# Reshaping a minibinder against a DUF4468 domain-containing protein

How can a small protein cover greasy side chains while also satisfying the polar groups scattered among them? This site on a DUF4468 domain-containing protein from Coraliomargarita poses that problem, with leucine, methionine and aromatic rings lying beside acids and arginines. All structures and outcomes here are computed predictions, and none comes from an assay.

Target sequence: MFTLFLVLPITLIAQTTERGEASHLKGINYLYMNVDTSLAPRITSAERLDISDIVELQLRRADINLRPYVMNAPQTNVPLVEVSIKVAQSRSVDNYELTLKVFDYVTIDRNKQRTIATIYEMQRESVPTPDDLSSLKSKLRELMSDFVTAFEKQNP

Starting binder: MRYYLTADEYRARIERIRERLRAKLERGEITEAQFEAAMRFLDEHFDQVSTLAQFMYILAQLENILSQ

Predicted starting complex, target first:
Amino acid sequence: MFTLFLVLPITLIAQTTERGEASHLKGINYLYMNVDTSLAPRITSAERLDISDIVELQLRRADINLRPYVMNAPQTNVPLVEVSIKVAQSRSVDNYELTLKVFDYVTIDRNKQRTIATIYEMQRESVPTPDDLSSLKSKLRELMSDFVTAFEKQNP
Amino acid sequence: MRYYLTADEYRARIERIRERLRAKLERGEITEAQFEAAMRFLDEHFDQVSTLAQFMYILAQLENILSQ
């Protein structure tokens, strides 16, 4: 009986890994959005735009309000959702890791200093093909669906 | 639509921040110690800014330095 359950957790390692408390998403009215492909150099600028469009569409379809980031805007309580795509450690097969992080402003109680902290994180692996990003995009949509589900649970 | 800025674009924005810090020092709005700490922070940490989260972190740390 324990052997079967141990095998099941091992097979689930290939799915979305969630870190941080989902309750930290409660009360978010607006999000900034960004896609970072700086650690996946084979992804072109055009492909990054396609990836960014997928992320944006999934959030907008869920009625999650997105706000344009203005570099000189006054400070606001608008967290950032950032999707990062990174090439995995192995060079024998190009394998992408997809990470979704929510960053927010926090105040350190001890000294009242403000900083940016990750308040929520999800991660998922993909097995990319050499000729296109269809597998990556499919896994990205699954990641975004999991995030939207968690977000909507906290903001009904 | 949101576009990821390039490292060069973040670097250009950091250069504008340096110009504003110099102007603040000249106007007496910040002390020489605050100016030197802010410039040292920018020099040591931020040639490698490549994400929006990293840029937002820089802005938060500058606010901390200038409030001391």
């Amino acid at each position: 009986m324990f052997t079967l359950f141990l095998v099941l957790p091992i097979t689930l390692i290939a799915q979305t890994t969630e870190r941080g408390e989902a309750s930290h998403l409660k009360g978010i009215n607006y999000l900034y959005m960004n896609v970072d492909t700086s650690l996946a150099p084979r992804i072109t600028s055009a492909e990054r735009l396609d990836i960014s469009d997928i992320v944006e569409l999934q959030l907008r379809r869920a009625d999650i309000n997105l706000r344009p980031y203005v570099m000189n805007a006054p400070q606001t309580n608008v967290p950032l959702v950032e999707v990062s795509i990174k090439v995995a450690q192995s060079r024998s097969v190009d394998n992408y890791e997809l990470t979704l992080k929510v960053f927010d402003y926090v105040t350190i109680d001890r000294n009242k200093q403000r900083t940016i902290a990750t308040i929520y994180e999800m991660q998922r692996e993909s097995v990319p093909t050499p000729d296109d990003l269809s597998s990556l995009k499919s896994k990205l949509r699954e990641l975004m669906s999991d995030f939207v589900t968690a977000f909507e649970k906290q903001n009904p | 639509m949101r576009y990821y800025l390039t490292a060069d674009e973040y670097r250009a924005r950091i250069e504008r921040i340096r110009e504003r810090l110099r102007a603040k020092l000249e106007r007496g709005e910040i002390t020489e110690a605050q100016f030197e700490a802010a410039m040292r922070f920018l020099d040591e940490h931020f040639d490698q800014v490549s994400t929006l989260a990293q840029f937002m972190y820089i802005l938060a740390q500058l606010e901390n330095i200038l409030s001391q």

The 68-residue binder initially engages mainly through its third helix. Each trial mutates the parent sequence, meaning the best design so far, and is compared with it.

## Trial 1

Binder Tyr4, in the N-terminal loop, lies against target Arg48. The mutation Tyr4 to Phe is predicted to be neutral, and the parent sequence stays. Phe4 keeps that contact and adds target Leu49, suggesting that the hydroxyl contributes little.

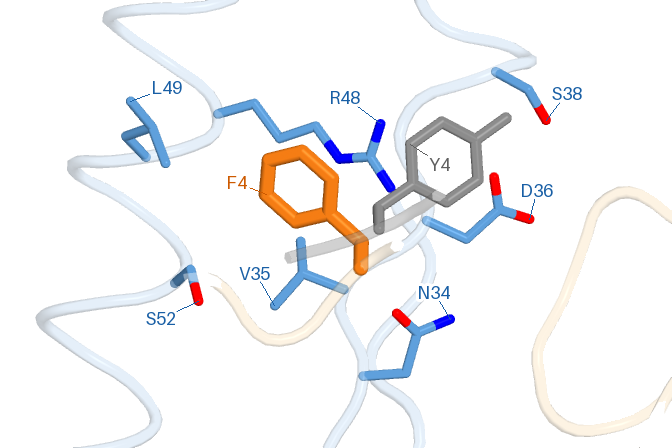
Tyr4 to Phe near target Arg48 and Leu49, with the old side chain gray, the new one orange and target residues blue. Only one of the repeated predictions is pictured each time, with dashes for its possible hydrogen bonds; the text goes by what most predictions agree on, which may be fewer bonds.

## Trial 2

Arg20 to Thr in helix 1 accompanies Phe55 to Ile, Tyr57 to Val and Ala60 to Tyr in helix 3. On the target, Arg20 grazes Asn72, Phe55 rests on Met71, Tyr57 meets Ile116, and Ala60 just reaches Arg114 and Thr115.

The variant ranks lower and is dropped. It has no reliable pose, so lost aromatic packing or crowding at position 60 are only guesses.

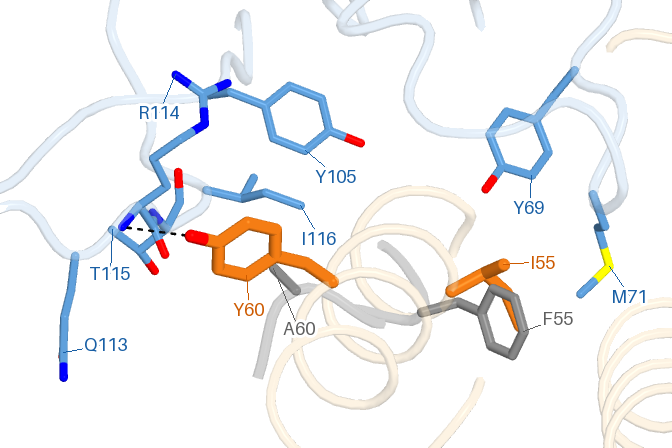
Ala60 to Tyr and Phe55 to Ile, with target Tyr69, Met71, Tyr105, Arg114 and Thr115.

## Trial 3

The mutations are Tyr10 to Val, Tyr57 to Val and Ala60 to Trp. Tyr10, in helix 1, has no steady partner, Tyr57 touches target Ile116, and Ala60 skims target Arg114 and Thr115.

This set is predicted to be strongly deleterious and is discarded. Its placement is again uncertain. Both this trial and the previous one pair Val57 with a large ring at 60, so either could be at fault.

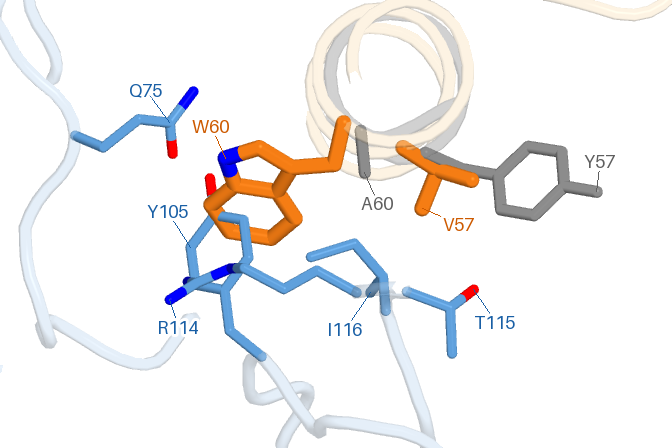
Ala60 to Trp and Tyr57 to Val, overlaid on the parent's pose near target Tyr105, Arg114, Thr115 and Ile116.

## Trial 4

Phe55 to Met replaces the ring resting on target Met71 with a flexible chain. The prediction is that this is harmless, though no improvement, so Phe55 remains. Met55 only brushes target Tyr69, while binder Ala60 settles against target Thr115, perhaps compensating.

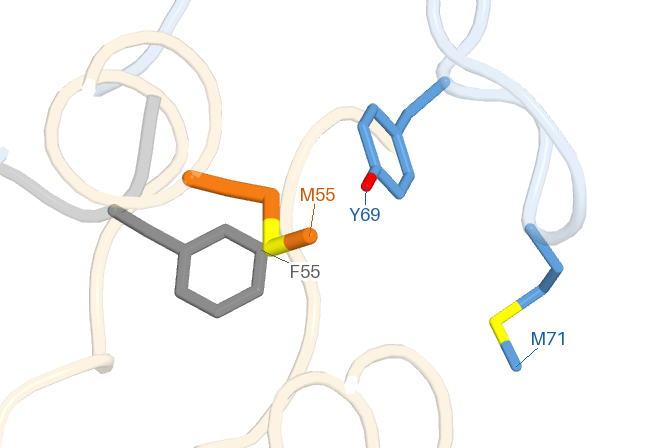
Phe55 to Met beside target Tyr69 and Met71.

## Trial 5

Ala33 to Glu in helix 2 joins Leu59 to Glu and Gln61 to Asn in helix 3. Ala33 has no lasting contact, Leu59 hardly reaches target Tyr69, and Gln61 hydrogen-bonds to target Thr115.

Far superior by the score, this variant becomes the parent sequence. Glu59 hydrogen-bonds to target Tyr69 and the backbone of target Asn72, and binder Met56 gains target Tyr32. Asn61 preserves the Thr115 bond, and Glu33 still lacks a partner. The new polar bonds are a plausible explanation, although no mutation is tested alone.

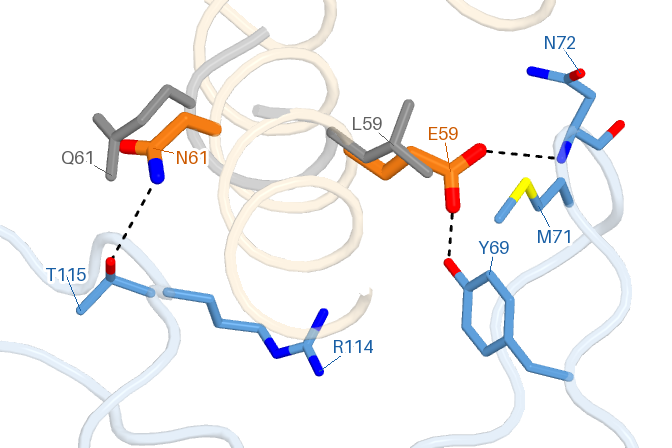
Leu59 to Glu and Gln61 to Asn, with target Tyr69, Asn72 and Thr115.

## Trial 6

This trial combines Tyr4 to Ile, Phe55 to Leu, Glu59 to Trp and Ala60 to Pro. The outgoing residues contact target Arg48, Tyr69 and Met71, Tyr69 and Asn72, and Tyr105, respectively.

The variant ranks far lower and is set aside. No dependable pose emerges. Proline tends to disrupt helices, and tryptophan cannot accept hydrogen bonds as a carboxylate does, so both are suspects.

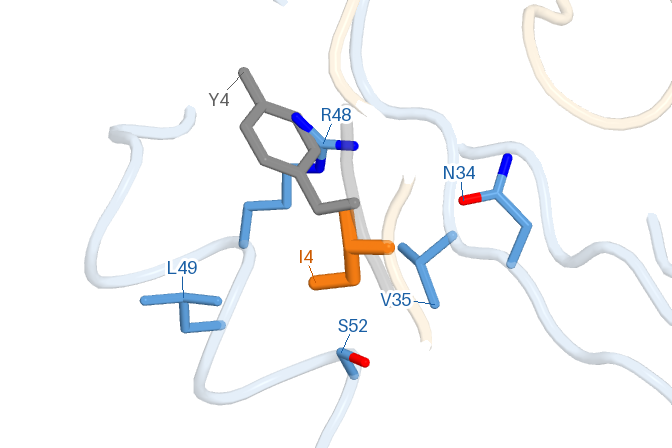
Tyr4 to Ile near target Arg48, Leu49 and Ser52.

## Trial 7

Leu52, early in helix 3, nestles among target Asn34, Tyr69 and Leu80, and its backbone bonds to target Glu82. Leu52 to His is predicted to be very harmful, so leucine stays.

His52 retains only Tyr69 and Leu80, and the binder shifts. Its Leu5 and Tyr10 leave target Met71 and its Thr51 leaves target Asp36, despite new contacts from Tyr3 and Met56. A flat, polar ring probably fits this largely hydrophobic spot poorly.

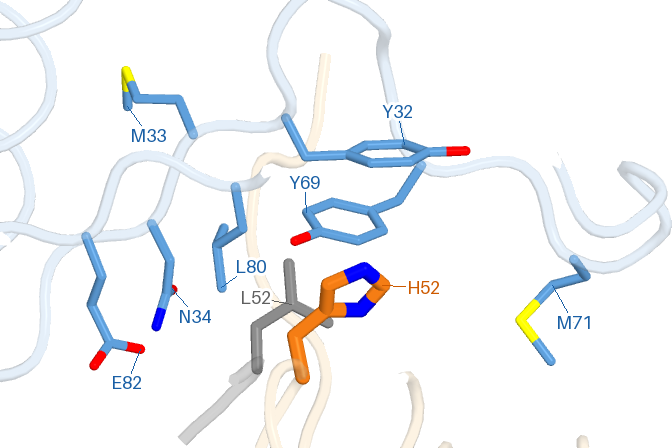
Leu52 to His among target Asn34, Tyr69, Leu80 and Glu82.

## Trial 8

Next come Tyr4 to Ala, Tyr57 to Glu and Ala60 to Val, at positions touching target Arg48, Ile116 and Tyr105, respectively. Together they are predicted to be beneficial and are carried forward.

Ala4 still meets Arg48 and adds a backbone hydrogen bond to it, while Glu57 keeps Ile116. Val60 spans target Tyr105, Arg114 and Thr115. Modest extra bulk may fill a space unsuited to large rings, but the credit cannot be divided.

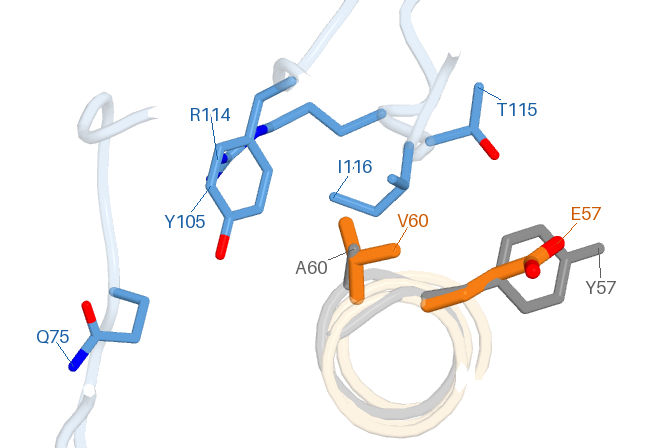
Ala60 to Val and Tyr57 to Glu, with target Tyr105, Arg114, Thr115 and Ile116.

## Trial 9

Thr51 to Val, Glu59 to Tyr and Asn64 to Lys alter three polar residues. Thr51, just before helix 3, touches target Asp36. Glu59 bonds to target Tyr69 and Asn72, and Asn64 lies on target Gln113 while bonding to the backbone of target Arg114.

The result is far inferior by the score and is not kept. The model cannot place it with confidence, though disrupted hydrogen bonds are a reasonable suspicion.

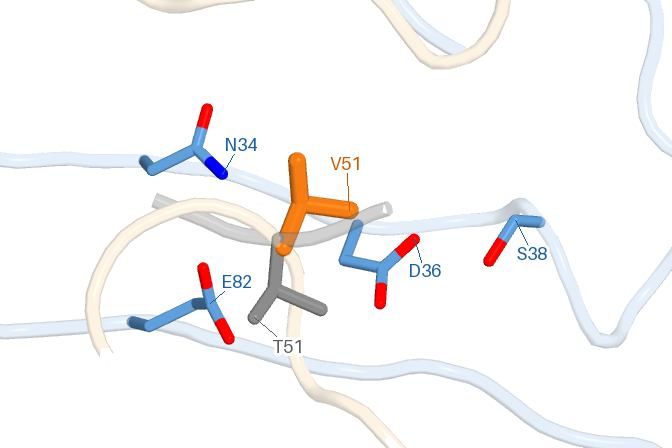
Thr51 to Val near target Asp36 and Glu82.

## Trial 10

Leu5 to Phe comes with Thr51 to Ser and Ala53 to Gly. Loop residue Leu5 touches target Met71 and makes a backbone bond to target Arg48. Thr51 meets target Asp36, while Ala53, in helix 3, sits on target Phe103 and bonds through its backbone to target Glu82.

The combination is predicted to be deleterious, leaving the parent sequence in place. Phe5 instead makes a backbone bond to target Asn34, Ser51 keeps Asp36, and Gly53 only skims its neighbors. Binder Tyr3 gains a bond to target Arg60, but Glu59 loses target Asn72. Removing the methyl at 53 may loosen both packing and helix.

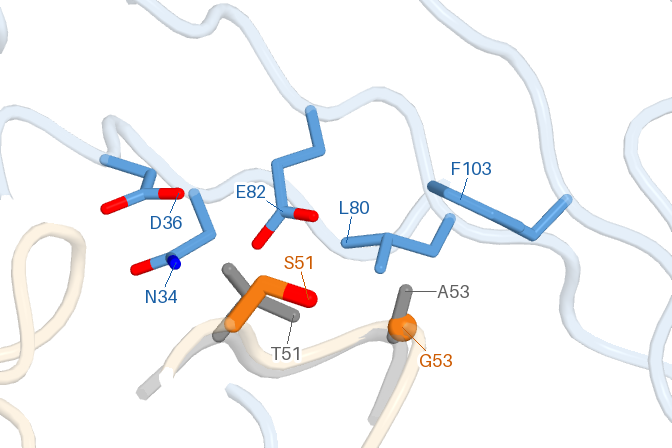
Ala53 to Gly and Thr51 to Ser, with target Asp36, Glu82 and Phe103.

## Trial 11

Thr51 to Ser is now tried alone, beside target Asp36. It ranks about level, and threonine is retained. Ser51 keeps the contact, and binder Ser50 gains a hydrogen bond to target Ser38. The preceding loss therefore more likely comes from Phe5, Gly53 or both.

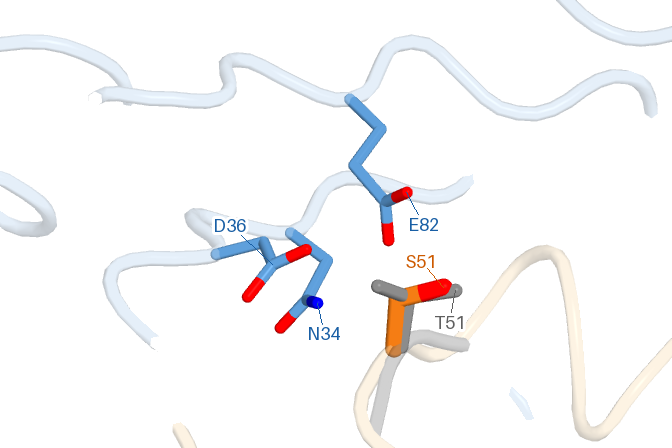
Thr51 to Ser near target Asn34, Asp36 and Glu82.

## Trial 12

Gln68 to Ser shortens the binder's last residue, which only grazes target Gln113. The change is predicted to be neutral and is not adopted. Ser68 has no steady partner, so the original contact seems dispensable.

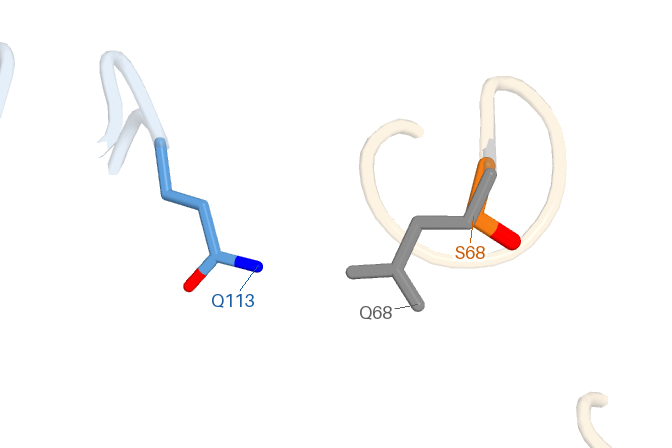
Gln68 to Ser near target Gln113.

## Trial 13

Tyr10 to Phe removes a hydroxyl from a helix 1 ring that now lies on target Met71. This is predicted to be helpful and enters the parent sequence.

Phe10 merely brushes target Asn34. Binder Tyr3 gains a backbone bond to target Ser52, a hydrogen bond to Arg60 and packing on Arg67. Meanwhile, binder Leu5 and Phe55 lose target Met71, and Met56 loses target Tyr32. The benefit may be indirect, through a repositioned N-terminal loop.

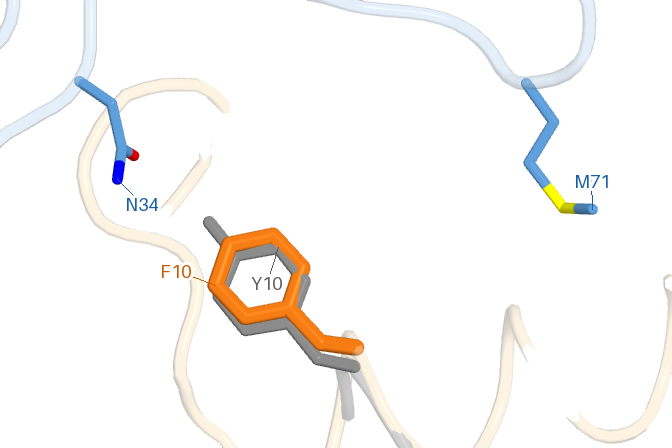
Tyr10 to Phe with target Asn34 and Met71.

## Trial 14

The mutations are Met1 to Ser, Arg13 to Lys, Ile17 to Leu and Glu63 to Asp. Met1 touches target Leu49, Arg13 and Ile17 in helix 1 lean on target Met71, and Glu63 in helix 3 forms a salt bridge with target Arg114.

The variant ranks higher and becomes the parent sequence. Lys13 and Leu17 keep Met71, and binder Phe55 regains it. Yet Ser1 contacts the target only faintly, Asp63 gives up the salt bridge and grazes target Pro74, and binder Tyr3 loses target Ser52. These contacts do not clearly explain the gain.

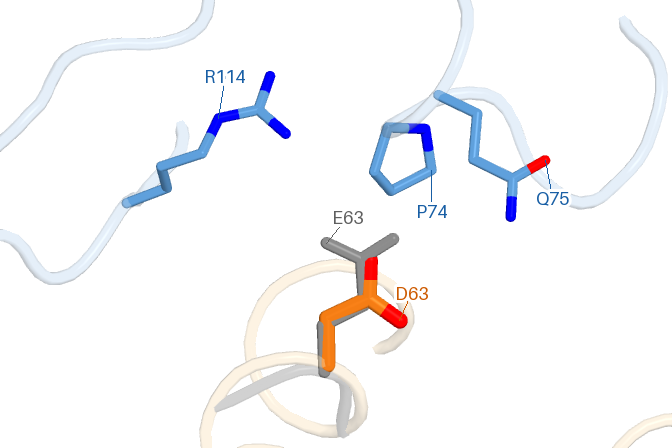
Glu63 to Asp near target Pro74, Gln75 and Arg114.

## Trial 15

Tyr3 to Glu changes a loop residue that covers target Met33, Glu56 and Pro68, hydrogen-bonds to Arg60, and pairs backbone to backbone with Val35. The mutation is predicted to be harmful, so tyrosine stays.

Glu3 barely reaches target Arg48 and Leu49. Binder Arg2 loses target Pro68, and Ala4 loses target Asn34 and Arg48. The ring probably anchors the loop, whereas a carboxylate offers less packing and may be repelled by target Glu56.

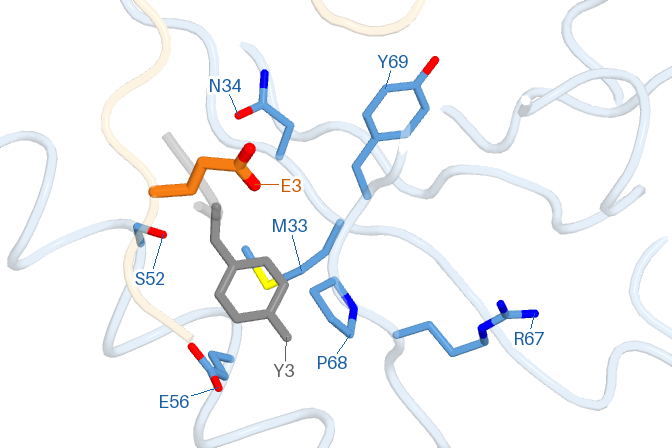
Tyr3 to Glu with target Met33, Glu56 and Pro68.

## Trial 16

Ala4 to Ile, Lys13 to Arg, Thr51 to Ser and Glu59 to Leu are made together. Ala4 touches target Arg48 and makes a backbone bond to target Asn34. Lys13 meets target Met71, Thr51 meets target Asp36, and Glu59 packs against and bonds to target Tyr69.

This variant is inferior by the score and is dropped. Ile4 contacts target Arg48, Leu49 and Ser52, Arg13 keeps Met71, and Ser51 adds a bond to target Glu82. However, Leu59 hardly touches Tyr69, and binder residues 3 to 5 lose their backbone bonds to target Asn34 and Val35. The lost hydrogen bonds may outweigh the added packing.

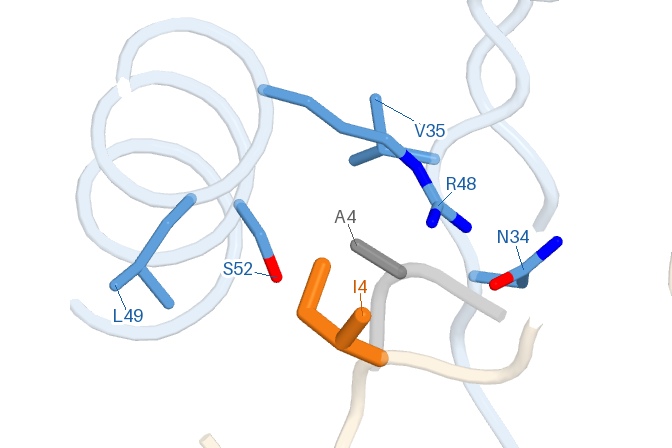
Ala4 to Ile near target Asn34, Val35, Arg48 and Leu49.

## What this target wants

The best design carries the mutations from trials 5, 8, 13 and 14. It ranks far above the start, with a confidently predicted interface.

Final binder: SRYALTADEFRAKIERLRERLRAKLERGEITEEQFEAAMRFLDEHFDQVSTLAQFMEIEVNLDNILSQ

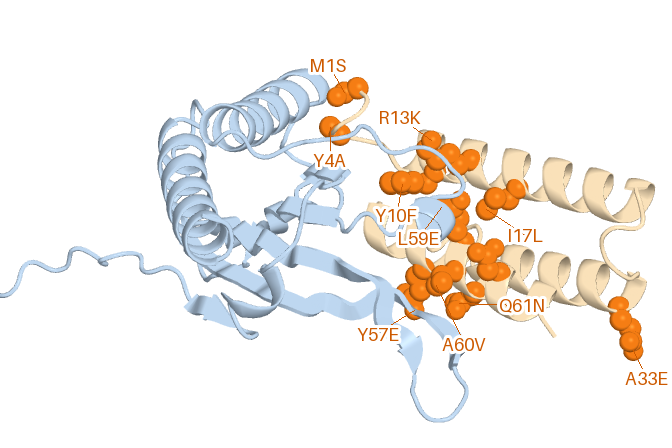
The final complex, with the target pale blue, the binder pale orange and side chains that differ from the start as orange spheres.

The predictions favor a hydrophobic face on binder helix 3. Leu52 and Met56 cover target Tyr69 and Leu80, little Ala53 meets Phe103, and compact Val60 meets Tyr105. Position 55 accepts Phe or Met, while binder residues 13, 16, 17 and 20 surround target Met71. Around this core, the favored designs place hydrogen-bonding side chains, with Glu59 at target Tyr69 and Asn64 at the backbone of target Arg114. Position 51 accepts Thr or Ser.

At the binder's N-terminus, the predictions favor aromatic Tyr3 in a loop whose backbone bonds to target Asn34 and Val35, with Phe over Tyr at position 10. The clearest things to avoid are His52 and Glu3, each tested alone. Evidence from combined mutations also argues, less firmly, against Gly53, large rings or proline at 60, and replacing Glu59 with a hydrophobic or aromatic side chain.